Editing a minibinder against a plant terpene synthase domain

We started from a minibinder of 78 residues, with two helices that I will call helix 1 and helix 2, and it had no reliably predicted position on its target. That target was a terpene synthase metal-binding domain-containing protein from rosids, possibly just one domain of it. Every structure and outcome here was computed, and none came from an experiment.

Target sequence: MGYDNLKEHGYHTIPFLKNAWADLCKAQLLEAKWFHSGYIPTFKEYIDNAWVSISGPVILSHACSLTLNSTTKDCLEHWKKHSNIIYCSSLIFRLADDLGTSVDELKRGDVPKSIQCYMRETDSSEEEAREYIRKLIDATWKKMNEEYLSLAHSTSSPTFILLLVSCIP

Starting design: MSEAEELLEAGAYVFSRMMRRRGFRVKIEGYEDEDGNPVFEAEVYKPGSDEPVEIIVRASSAEDAIFEFFLELMRVMQ

Co-folded model of the target and the binder:
Amino acid sequence: MGYDNLKEHGYHTIPFLKNAWADLCKAQLLEAKWFHSGYIPTFKEYIDNAWVSISGPVILSHACSLTLNSTTKDCLEHWKKHSNIIYCSSLIFRLADDLGTSVDELKRGDVPKSIQCYMRETDSSEEEAREYIRKLIDATWKKMNEEYLSLAHSTSSPTFILLLVSCIP
Amino acid sequence: MSEAEELLEAGAYVFSRMMRRRGFRVKIEGYEDEDGNPVFEAEVYKPGSDEPVEIIVRASSAEDAIFEFFLELMRVMQ
């Protein structure tokens, strides 16, 4: 019972933020292990980790804590309710950052990125991989907008949704 | 190497990148001490300074050490 019923009377967002930072570090550690072993993940394997490793969730967790004037319980409830938006915005951020990296920098880079993972998995050209990723970004935006409109018409706070969307490049 | 120590090393990597992107020069180490306690040690040079700020964080878990060290870095960046 390290954080019992009294957490509502003190610094109640610290456990929420600690988990986000630990998750970021774990995601970065996994990428380092892939690099060290020479392992190139599948596209899905990469993405399932890399939306966290780009720091999207940790940035949004801090925004949630500061804006909602909330407890850990309140932040977790909003986090669960908006989980699709959090994932979509972080994924868009990850994929857009990957597209901004030059081929020469990727050849000198240590950690596989979405372009490299897709090319290896599908035996496609760089141009084909970039086109697939641009389409995925577009599809993810559409999904996120649909979630935003659905939540805006519910009991969910519009301010929290707007904060999440505003963190997207 | 234990899972906790691996996480501390990953944290040192994450924080080093974060600080360097903001123009700081840093030396950051994350490890378990002789008693198994998580530790972060750092020398942080503010932009334009040759005099480091020294930071030491010792905690009861890797997760606590990571977050407490993040708070110390935020104080230095102010």

Each variant was made from the running best and compared with it. All edits were to the binder.

1. V14I ranked worse than the starting design. It added one carbon to a branched side chain in helix 1. Neither version could be placed confidently on the target, so there were no contacts to explain the drop.

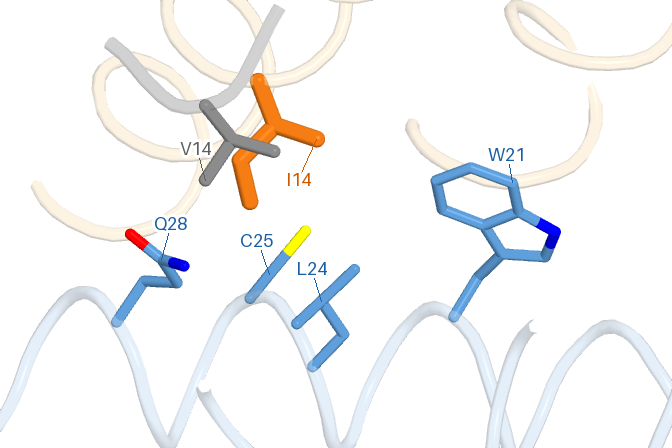
V14I near target W21, L24, C25 and Q28, with the old side chain in gray, the new one in orange and target residues in blue, as in all the close-ups. Dashes in these pictures mark polar contacts in a single prediction; the description keeps to bonds found in a majority of the models.

2. A10I/F15W was predicted to be deleterious. Both edits added bulk to helix 1, but the binder's position stayed uncertain, and neither could be blamed individually.

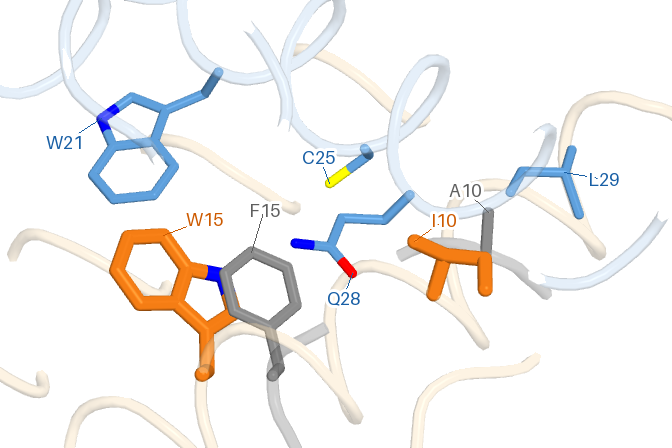
A10I/F15W with target W21, C25, Q28 and L29.

3. With V14L/F67W, the design ranked worse. A longer aliphatic side chain in helix 1 and a larger ring system in helix 2 offered more hydrophobic surface, yet produced no dependable interface.

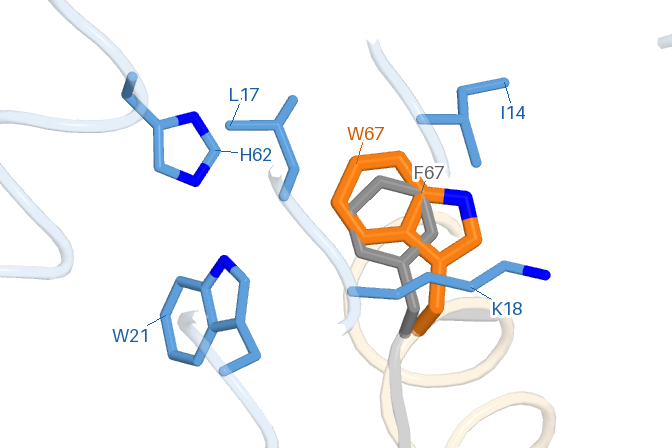
F67W with target I14, L17, K18, W21 and H62.

4. V14N also ranked below the start. This time the helix 1 valine became a polar amide, and placement remained unresolved. Neither enlarging this residue nor making it polar had helped, for reasons the structures could not show.

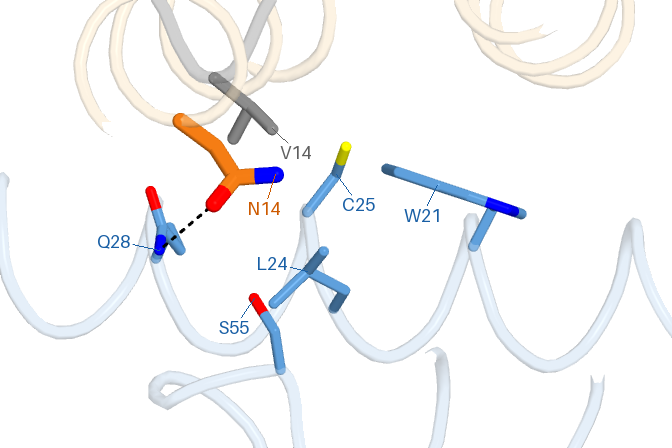
V14N with target W21, L24, C25, Q28 and S55.

5. For D64E/F67M, the prediction was deleterious. In helix 2, an acidic side chain grew longer and an aromatic ring gave way to a flexible chain. There were still no trustworthy contacts to compare.

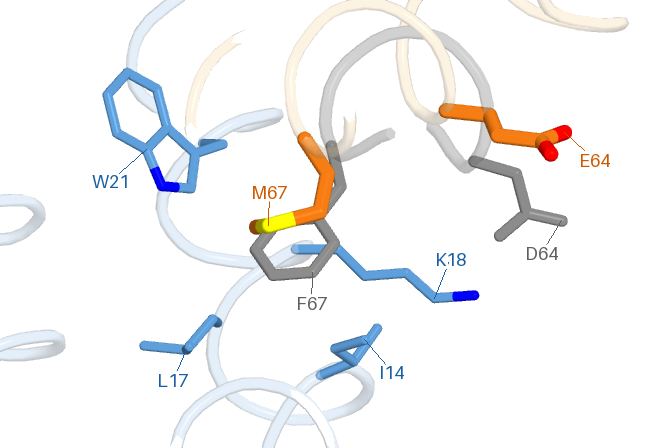
D64E/F67M with target I14, L17, K18 and W21.

6. L7F ranked worse. An aromatic ring in place of leucine, early in helix 1, left the binder as unsettled as before.

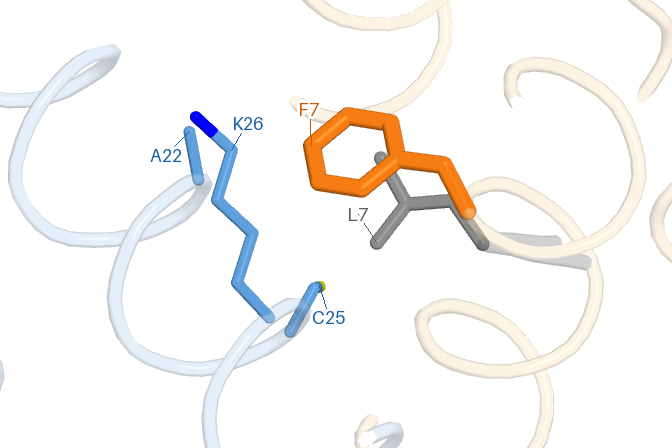
L7F with target A22, C25 and K26.

7. E6D/L7F/F70I was predicted to be deleterious. It combined that same ring with a shorter acid in helix 1 and a branched aliphatic residue in helix 2. No clear binding mode emerged, and the starting design remained the running best.

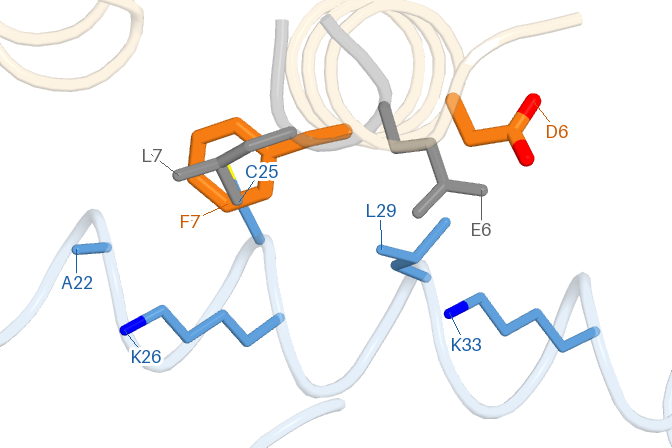
E6D and L7F with target A22, C25, K26, L29 and K33.

8. F70L ranked better and became the running best. The binder now had a confident placement, with L70 in helix 2 packed against target W21. Leucine suits the broad hydrophobic face of a tryptophan, and perhaps it fitted more easily than phenylalanine in this background. With no reliable earlier structure, that was only an inference.

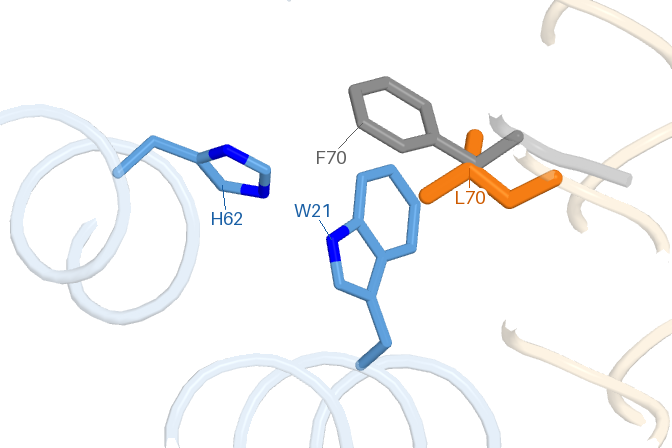
F70L with target W21 and H62.

9. S61T was predicted to be neutral, and we kept the serine. This loop residue made no persistent contact with the target in either form, which probably explained why an extra methyl group mattered so little.

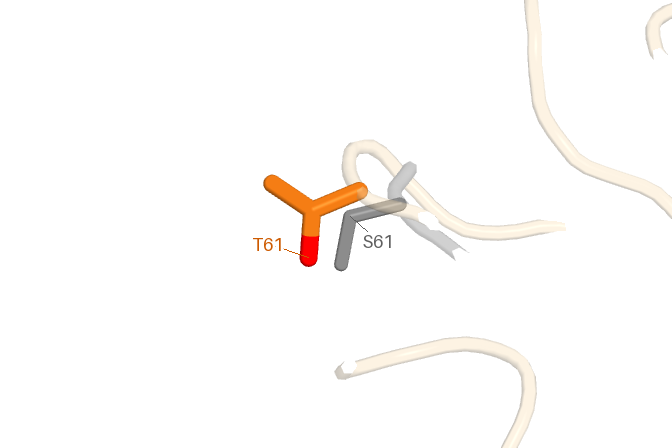
S61T, with no target residue close enough to draw.

10. M1P/L8A/F67Y was predicted to be beneficial, and all three edits were carried forward. Binder positions 1, in a loop, and 8, in helix 1, had no lasting target contacts before or after. F67 had lain against target I14, L17, K18 and W21, and the tyrosine, with its added hydroxyl, kept all but I14. Binder M74 also lost its contact with target G2. These losses did not explain the gain, and no single edit could take the credit.

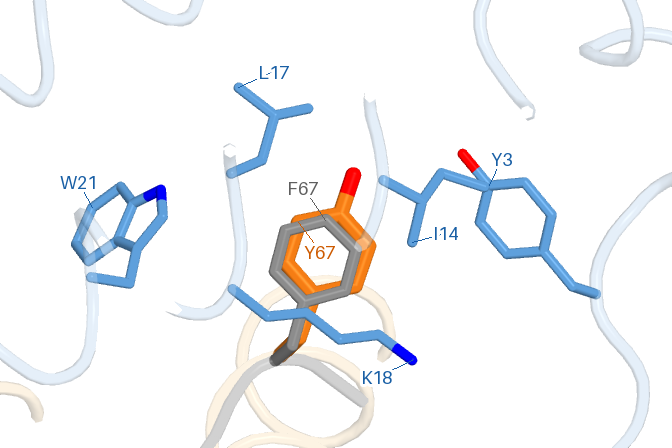
F67Y with target Y3, I14, L17, K18 and W21.

11. E68K/L71I/E72R ranked far worse, and the binder's placement became uncertain again. Of these helix 2 residues, only L71 had been in steady contact, resting against target Y3. Isoleucine might have disturbed that fit, or turning two acids into bases might have upset the charge balance. The variant could not separate those possibilities.

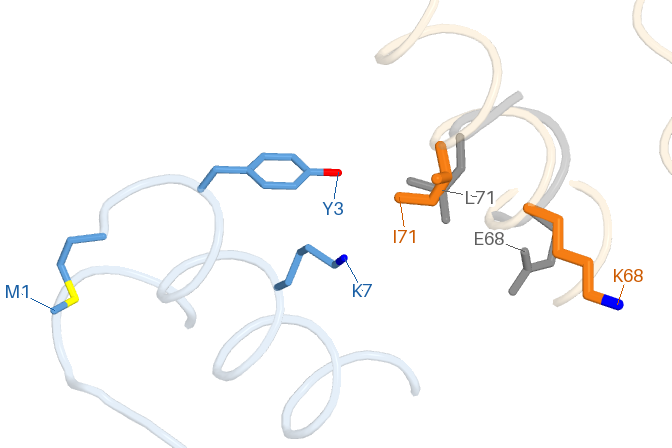
E68K and L71I with target M1, Y3 and K7.

12. E63W was predicted to be strongly deleterious. The helix 2 glutamate had only grazed target K18, N19 and A22, yet with tryptophan there the model no longer placed the binder confidently. A large, rigid ring may have crowded the target helix, and it also removed a negative charge near a target lysine. Light contact did not necessarily mean spare room.

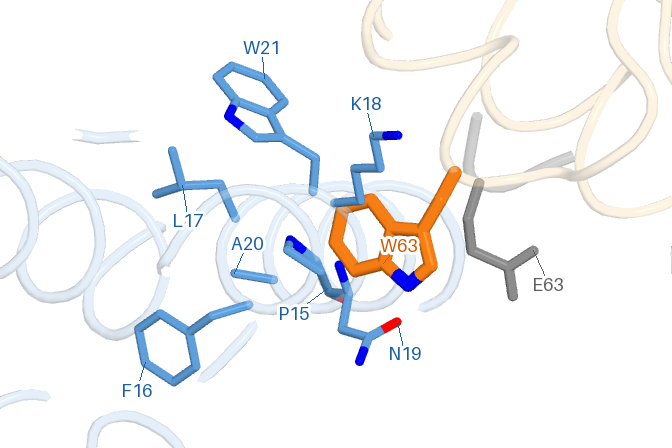
E63W, overlaid on the earlier design's pose, with target residues including K18, N19 and W21.

13. Y13N ranked better, giving us a new running best. The helix 1 tyrosine had packed against target A32, whereas the smaller asparagine had no steady partner, and the binder shifted. Binder E6 now met target L29, binder L7 met target C25, and binder R17 formed a hydrogen bond to target Q28, while binder A10 left target C25. I would infer that removing the ring let helix 1 settle into a more favorable position.

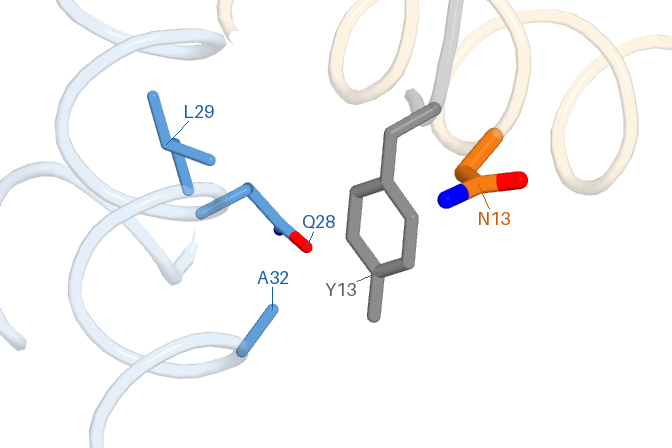
Y13N with target Q28, L29 and A32.

14. M18E/Y67R/L70Q ranked far worse. In helix 1, M18 had just brushed target W21. In helix 2, Y67 had covered target I14, L17 and K18, and L70 had rested on target W21. The edits put charged or polar groups at all three positions, and the defined interface disappeared. Their individual effects were unknown, but together they probably suited this largely hydrophobic patch poorly.

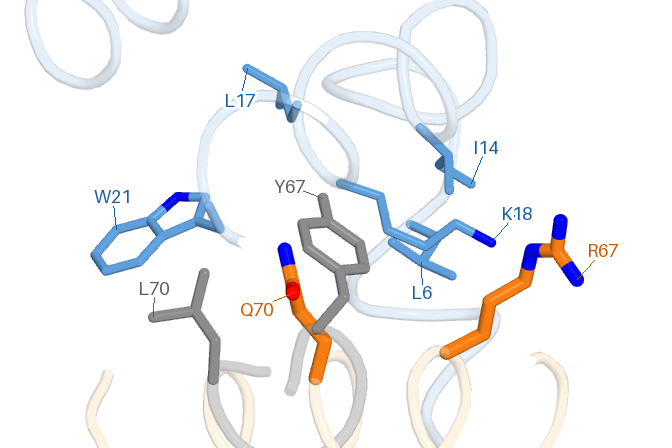
Y67R and L70Q, superimposed on the earlier design's pose, with target L6, I14, L17, K18 and W21.

15. F15N alone was predicted to be highly deleterious. The helix 1 phenylalanine had packed against target W21, and with asparagine the binder had no dependable placement. A small polar amide likely could not replace that ring-against-ring contact, although it might also have weakened the binder's own fold.

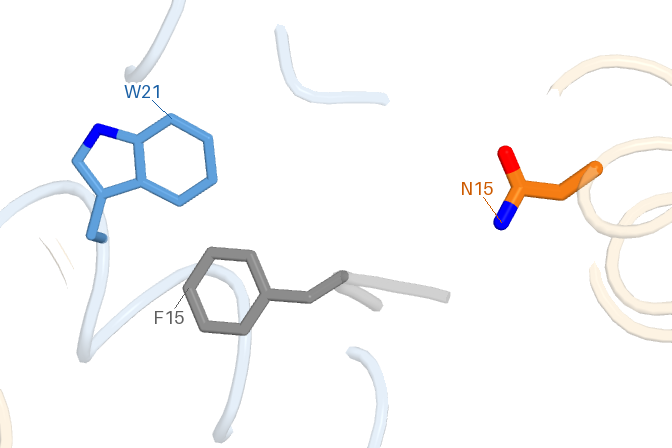
F15N, laid over the earlier design's pose, with target W21.

16. Y67F/L70F ranked better and was kept. F67 held the tyrosine's contacts with target I14, L17 and K18 and added W21. F70 stayed on target W21, as leucine had, and also reached target H62. Fuller aromatic packing plausibly accounted for the gain, though neither edit was tested alone here. Both restored starting residues, which suggested that leucine's earlier advantage at position 70 depended on the surrounding sequence and pose.

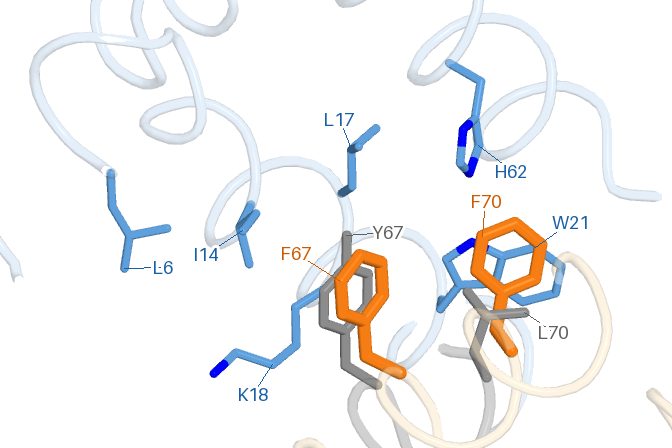
Y67F/L70F with target L6, I14, L17, K18, W21 and H62.

That variant was the overall best. It ranked far better than the start and had a confidently predicted interface, yet differed only by M1P/L8A/Y13N, none at a position in steady contact with the target.

Final design: PSEAEELAEAGANVFSRMMRRRGFRVKIEGYEDEDGNPVFEAEVYKPGSDEPVEIIVRASSAEDAIFEFFLELMRVMQ

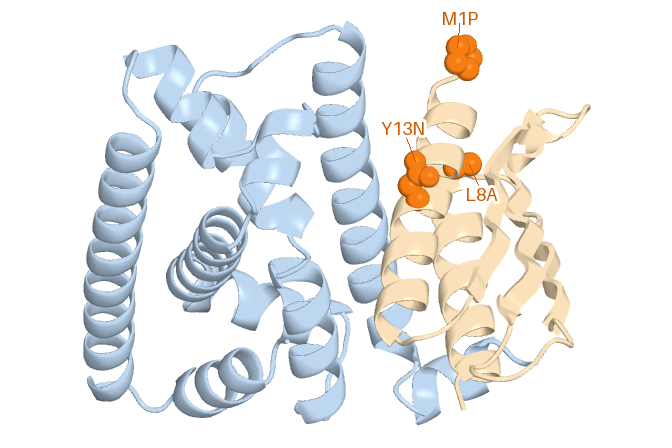
The whole final complex, with the target in pale blue, the binder in pale orange and side chains that differ from the start as orange spheres.

So what did this target want? The predictions favored hydrophobic packing on a helical surface centered on target W21, supplied by binder F15, F67 and F70. Binder F67 extended onto target I14, L17 and K18, and F70 onto target H62. Small or aliphatic side chains continued along the target helix: binder L7 and I66 on target C25, A10 on target L29, and V14 on target L24 and Q28.

Around that patch, the favored design paired acids with target lysines, forming salt bridges from binder E6 to target K33, E63 to target K26, and D64 to target K18. Binder R17 added its hydrogen bond to target Q28. These pairings were seen in the model, but most were never tested singly.

The predictions favored a small polar residue over tyrosine at binder position 13. They argued against asparagine at 15, tryptophan at 63, charged or polar residues introduced together at 18, 67 and 70, and the combined edits at 68, 71 and 72. More tentatively, since those variants never had a reliable pose, they also discouraged extra bulk at binder positions 7, 10 and 14.